Target, a cyanophage baseplate Pam3 plug gp18 domain-containing protein from Asaia (possibly one domain of it): MTGIIPLTATPYQTLNIVLDGQNIRLDVQQRRTGVYLNVWLNDVQVVAGALALTDTYIVRAAYLGLPGDFAFIDLQGSDDPDYSGFGTRWFLFYSGA

Starting binder, a 120-residue nanobody numbered sequentially along its chain: QVQLQESGGGLVQAGGSLRLSCAASGSIESFEFLDWDRQAPGKQRELVATILKSGEALYADSVKGRFTISRDNAKNTVYLQMNSLKPEDTAVYYCNARQFRDGRIKPDYWGQGTQVTVSS

Predicted starting complex, target first:
């Protein structure tokens, strides 16, 4: 499965989504130093506080059992994401195996 | 080894339409993103549109509602339909394929470009 994970322009949000047949909870948090992700796979947290960089896999640990990975795309440059531009400038992308 | 070649550029009057094509020498199914960029003289190259493996498309604000990107995996071809063209759209348009490599999204292949000129 490959596609855009819809985000709202808010400093904190939690999404419960099914990706590649797996139940994923995703926390997206704006902190002072950037945007961070927490990821649960079937109610077990597998990623805590991964820094989101543009054009870069956020998790980078496929051996943790995740069916894919996440990255932000900046449509207006190559800057790392900020919550104020979710849905207009920065888009969260999921790429599955 | 995948090579990309753009075509379909030309001279068109403002308000007109053009369809660009990007033909690949091999399969395009594995690429996470297939992009159209453009570069006007004296300006930085900018992303115009991108299409994902899923078929979802994202557009720069300057072209939303006027341009449409599409892909035909069977023909290994990416298209850019450009409608309501403006003189500001004048540029060399480039096709690019990107995929995740070593934890990053990297451009793997670029075409040579096709000139689009929009006269007022």
């Amino acid at each position: 499965m490959t596609g855009i994970i819809p985000l709202t322009a808010t400093p904190y949000q939690t999404l419960n989504i099914v990706l590649d047949g797996q139940n994923i909870r995703l926390d997206v948090q704006q902190r002072r130093t950037g945007v961070y992700l927490n990821v649960w796979l079937n109610d077990v947290q597998v990623v805590a506080g991964a820094l989101a960089l543009t054009d870069t896999y956020i998790v980078r640990a496929a051996y943790l059992g995740l069916p894919g990975d996440f990255a932000f795309i900046d449509l207006q440059g190559s800057d790392d994401p900020d919550y104020s531009g979710f849905g207009t400038r920065w888009f969260l992308f999921y790429s599955g195996a | 080894q995948v090579q990309l070649q753009e075509s379909g550029g030309g001279l068109v009057q403002a308000g007109g339409s053009l369809r660009l094509s990007c033909a690949a020498s091999g399969s395009i199914e594995s690429f996470e993103f297939l992009d159209w960029d453009r570069q006007a003289p004296g300006k930085q190259r900018e992303l115009v549109a991108t299409i994902l493996k899923s078929g979802e498309a994202l557009y720069a604000d300057s072209v939303k509602g006027r341009f449409t990107i599409s892909r035909d995996n069977a023909k290994n071809t990416v298209y850019l339909q450009m409608n309501s063209l403006k003189p500001e759209d004048t540029a060399v348009y480039y096709c690019n394929a990107r995929q995740f490599r070593d934890g990053r999204i990297k451009p793997d292949y670029w075409g040579q470009g096709t000139q689009v000129t929009v006269s007022s």

The site combined target strand residues, including T2, I4, I73, F91 and F93, with loop residues such as D55, Y57 and L75. The binder met it with all three CDRs and framework residue L47. Every structure and outcome here was a computed prediction, not a laboratory measurement. Each candidate was built on, and compared with, the baseline: the best design up to that point.

## Candidate 1: E56L, G103Y

Binder E56 (CDR2) lay against target I4 and hydrogen-bonded to its backbone, while G103 (CDR3) grazed target T56 and Y57. With these substitutions, the binder was predicted to bind more loosely. No reliable pose emerged. Leucine could not keep the side-chain hydrogen bond, a possible cause.

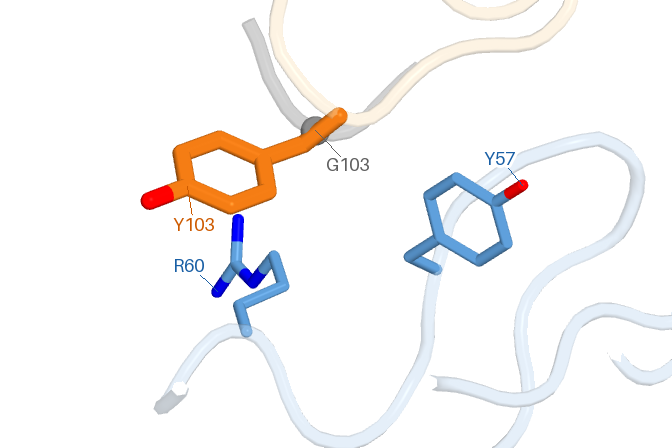
G103Y near target Y57 and R60, with the old side chain gray, the new one orange and target residues blue. In every panel, a dashed line is a polar contact in that particular model; some don't hold up in repeat predictions, and the text doesn't count them.

## Candidate 2: R98A, F100L

In CDR3, R98 brushed target D55 and F100 rested on target Y57. Relative to the baseline, predicted binding deteriorated sharply. The complex could not be modelled confidently, so losing either the positive charge or the ring may have mattered.

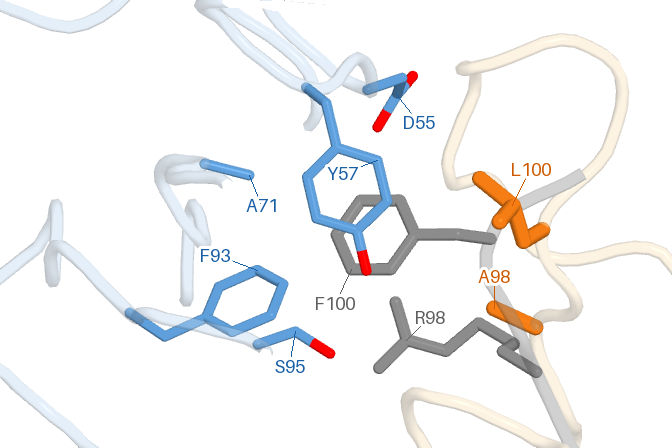
R98A and F100L near target D55, Y57, A71, F93 and S95.

## Candidate 3: S54R, F100Y

Binder S54 (CDR2) touched target T2 and hydrogen-bonded to its backbone; F100 contacted target Y57. The predicted outcome was a decline. The pose was uncertain, although a long arginine might have fitted poorly where a short side chain reached the backbone.

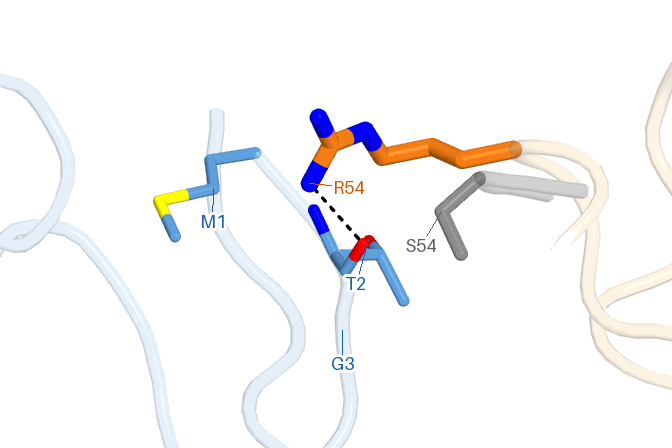
S54R near target M1, T2 and G3.

## Candidate 4: E32N, R104Y

Binder E32 (CDR1) hydrogen-bonded to target S95, and R104 (CDR3) skimmed target D55 and T56. This variant was expected to hold the target more loosely. Without a dependable pose, contacts could not explain why.

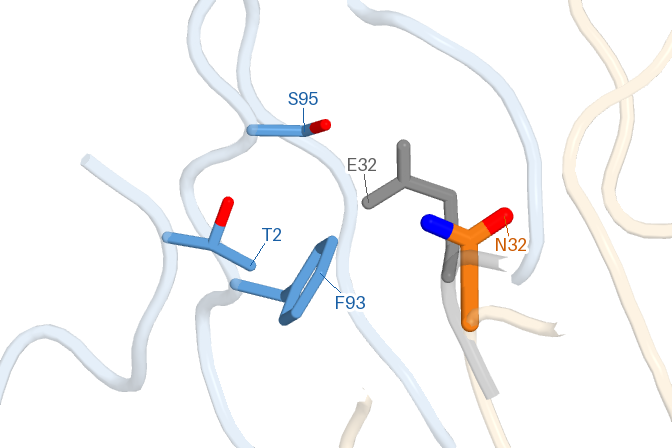
E32N near target T2, F93 and S95.

## Candidate 5: L58F, F100Y

Binder L58 (CDR2) nestled against target L75 and F91, and F100 against target Y57. Predicted binding fell far below the baseline, and the binder's placement was unclear. Both F100Y candidates had lost, this one by more, hinting that a ring crowded position 58.

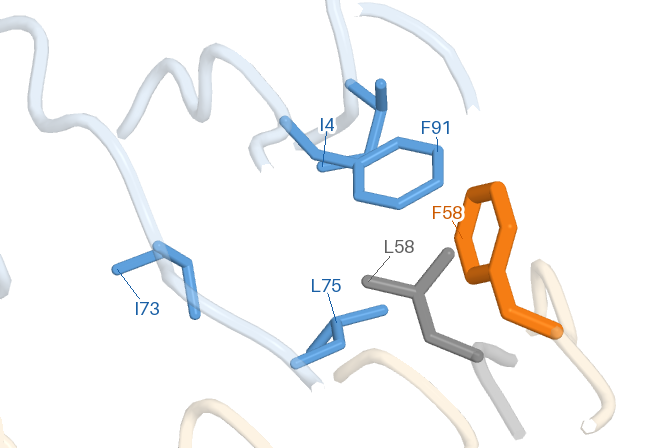
L58F near target I4, I73, L75 and F91.

## Candidate 6: R98E, F100V

Binder R98 lay at the edge of target D55, with F100 on target Y57. The computed result was a large decline, with no trustworthy pose. Glutamate may have repelled the aspartate, or valine may have been too short to replace the ring.

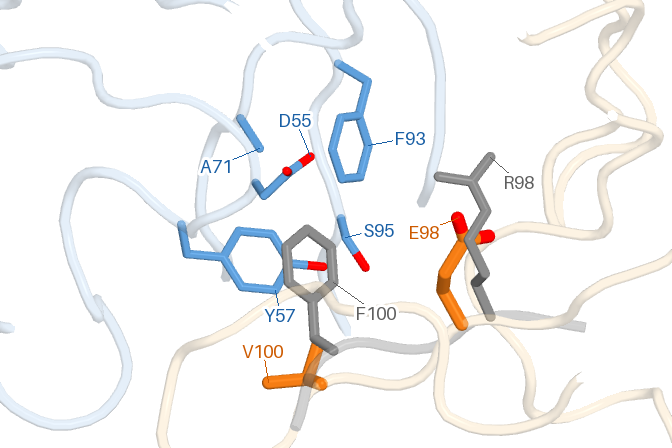
R98E and F100V near target D55, Y57, A71, F93 and S95.

## Candidate 7: Y59W, F100M

Binder Y59 (CDR2) grazed target L75, and F100 leaned on target Y57. The variant was predicted to bind about as before, and the baseline stayed. Both new residues kept those contacts, though binder K53 left target T2. Flexible, nonpolar methionine apparently could stand in for the ring.

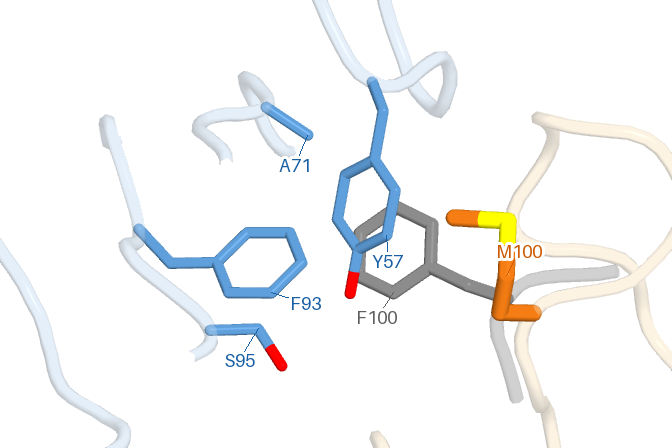
F100M near target Y57, A71, F93 and S95.

## Candidate 8: E32T, S54Q

Binder E32 and S54 hydrogen-bonded to target S95 and the target T2 backbone, respectively. Against the baseline, modelled binding deteriorated. No pose was convincing, but glutamine, like arginine, may have been too long for position 54.

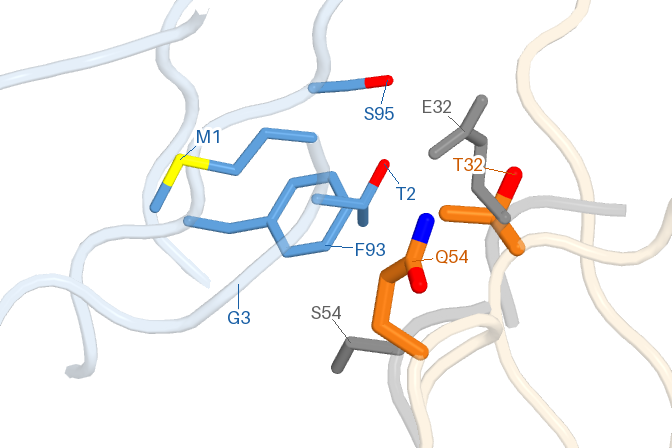
E32T and S54Q near target M1, T2, G3, F93 and S95.

## Candidate 9: G103Y, I105L

Binder G103 only brushed target T56 and Y57, while I105 (CDR3) sat against target D55, hydrogen-bonded backbone to backbone. The predicted outcome was a large improvement, making this the baseline.

L105 kept the D55 contacts. Y103 formed a backbone-to-backbone hydrogen bond with target Y57 and lay against it and target R60. Tyrosine can cover aromatic and arginine side chains, which probably helped, though G103Y had lost alongside E56L and was never tested alone. The gain came despite binder E32 and S54 losing their hydrogen bonds and K53 leaving target T2.

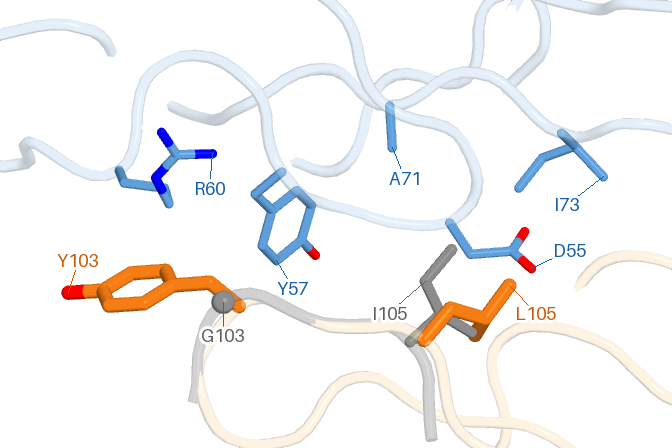
G103Y and I105L near target D55, Y57, R60, A71 and I73.

## Candidate 10: Y103L, R104S

Binder Y103 covered target Y57 and R60, and R104 lightly touched target D55 and T56. Once substituted, the binder was predicted to bind more loosely. The same contacts remained, including the backbone bond to Y57, so they offered no explanation; leucine perhaps covered the patch less well than tyrosine.

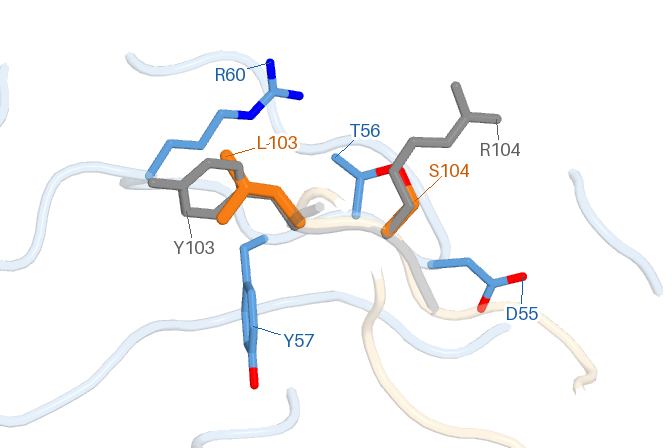
Y103L and R104S near target D55, T56, Y57 and R60.

## Candidate 11: L58I, Y103R

Binder L58 now contacted target I4, L75 and F91, while Y103 rested on target Y57 and R60. Relative to the baseline, predicted binding deteriorated steeply. I58 kept the same partners. R103 kept its partners and added a hydrogen bond to the Y57 backbone, but brought positive charge close to R60, a likely source of repulsion.

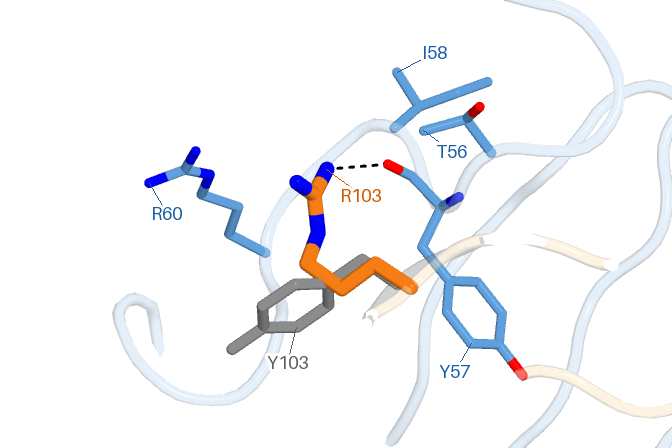
Y103R near target T56, Y57, I58 and R60.

## Candidate 12: E32W, L58W

Binder E32 lay against target F93, and L58 against target I4, L75 and F91. The modelled outcome was a large decline. No reliable pose was found; tryptophan's bulk may have overfilled either position.

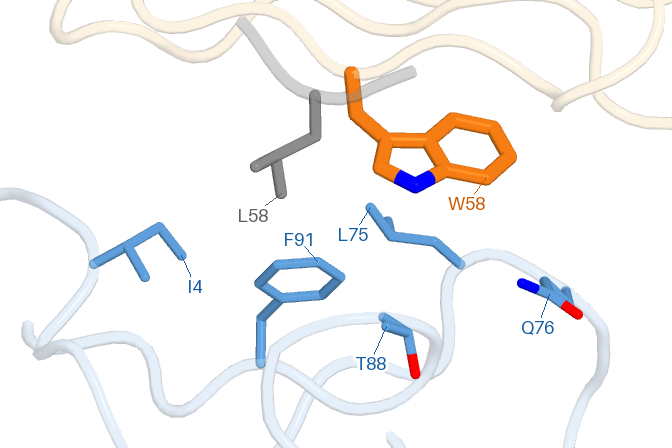
L58W near target I4, L75, Q76, T88 and F91.

## Candidate 13: S54N, D102G

Binder S54 by now only skimmed target T2, and D102 (CDR3) had no lasting target contact. This variant was predicted to bind more tightly and became the baseline.

N54 settled against T2 and restored the hydrogen bond to its backbone, suggesting that asparagine had suitable reach. G102 brushed target Y57, and binder Y103 gained a hydrogen bond to the target R60 backbone, perhaps because glycine let the loop adjust. Either substitution could have contributed.

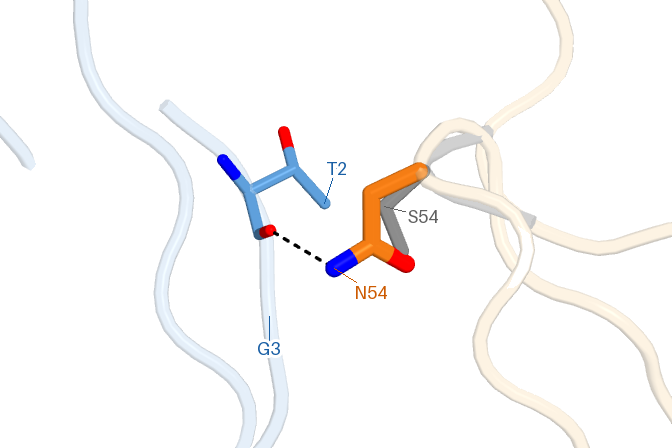
S54N near target T2 and G3.

## Candidate 14: E32N, D108L

Binder E32 touched target F93, while D108 (CDR3) made no steady contact with the target. Predicted binding improved over the baseline, and both substitutions were carried forward.

N32 merely grazed target F93 and S95, and L108 stayed clear, so their contacts did not explain the gain. Both removed a negative charge, possibly helpful against this net acidic target. E32N had lost earlier, with R104Y on the starting binder, so context appeared to matter.

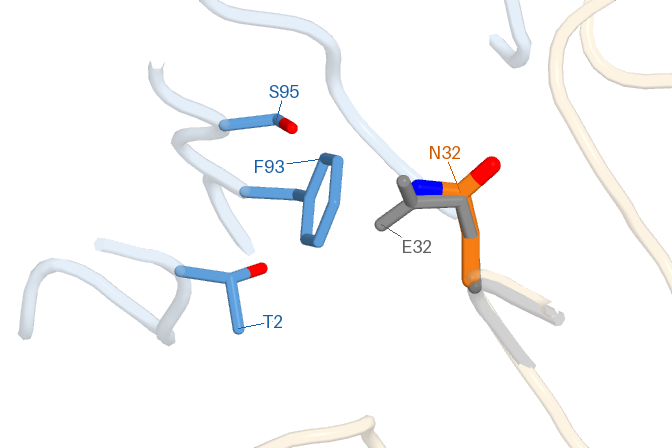
E32N near target T2, F93 and S95.

## Candidate 15: F100L, Y103H

Binder F100 now spanned target T56, Y57, A71 and F93. Y103 lay on target Y57 and R60, hydrogen-bonding to both backbones. The predicted outcome was a large decline.

L100 reached only Y57. H103 kept the backbone bond to Y57 but lost its packing there and the hydrogen bond to R60. Binder R104 also left target T56. The smaller side chains probably left the surface poorly covered, outweighing new contacts from binder L58 to target I73 and from binder R98, by a salt bridge, to target D55.

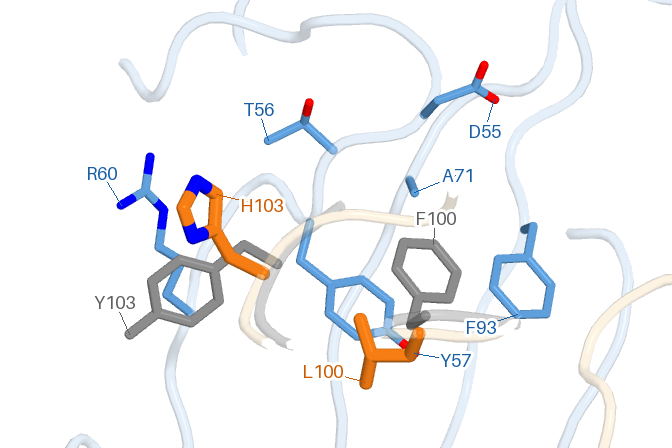
F100L and Y103H near target D55, T56, Y57, R60, A71 and F93.

## Candidate 16: L58T, F100W

Binder L58 fitted against target I4, L75 and F91, and F100 against target T56, Y57, A71 and F93. The variant was expected to bind far more loosely.

W100 kept those partners, reached target D55 and hydrogen-bonded to Y57. T58 retained only F91, while binder N54 and R104 lost their packing on target T2 and T56. Small, polar threonine probably suited the hydrophobic patch poorly, though tryptophan may also have displaced its neighbors.

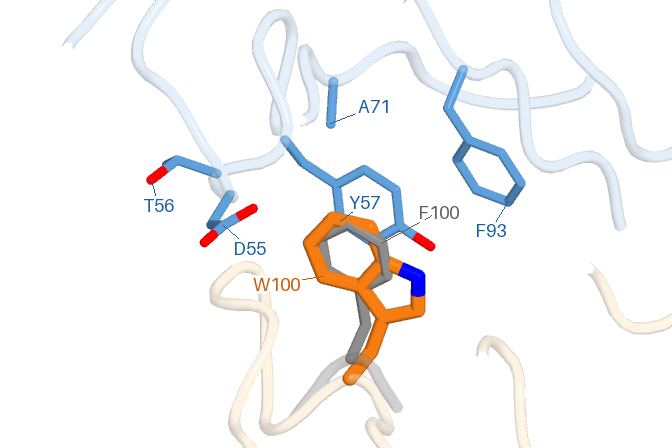
F100W near target D55, T56, Y57, A71 and F93.

## Overall best design

Candidate 14 ranked best, with a confidently modelled interface and predicted binding far better than the start. It carried E32N, S54N, D102G, G103Y, I105L and D108L.

Final sequence: QVQLQESGGGLVQAGGSLRLSCAASGSIESFNFLDWDRQAPGKQRELVATILKNGEALYADSVKGRFTISRDNAKNTVYLQMNSLKPEDTAVYYCNARQFRGYRLKPLYWGQGTQVTVSS

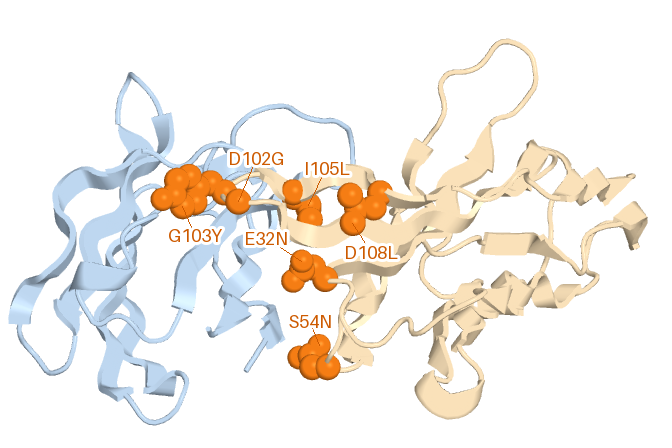
The final complex, with the target pale blue, the binder pale orange and side chains differing from the start as orange spheres.

## What the predictions favored

Substitutions always came in pairs, so preferences at single positions were inferred. Along the target's 55–60 loop, the predictions favored binder Y103 over Y57 and R60, R104 hydrogen-bonded to T56, and L105 against D55, with backbone pairing at binder positions 103 and 105. Candidates replacing Y103 with leucine, histidine or arginine all lost, and positive charge beside target R60 looked worth avoiding.

The target's hydrophobic face favored closely fitting nonpolar side chains. Binder L58 covered I4, L75 and F91, and every candidate replacing it lost heavily, even with isoleucine. Binder F100 bridged target Y57, A71 and F93, with methionine the only replacement that held level. Binder F33, L47 and L52 added nonpolar contacts but were never varied.

At the target's N-terminal strand, the predictions favored side chains that hydrogen-bonded to the backbone: binder N54 to T2 and E56 to I4. Candidates with longer residues at 54, leucine at 56 or a replacement for R98 all fared worse. Removing acidic side chains at the binder's periphery accompanied gains, for reasons that remained uncertain.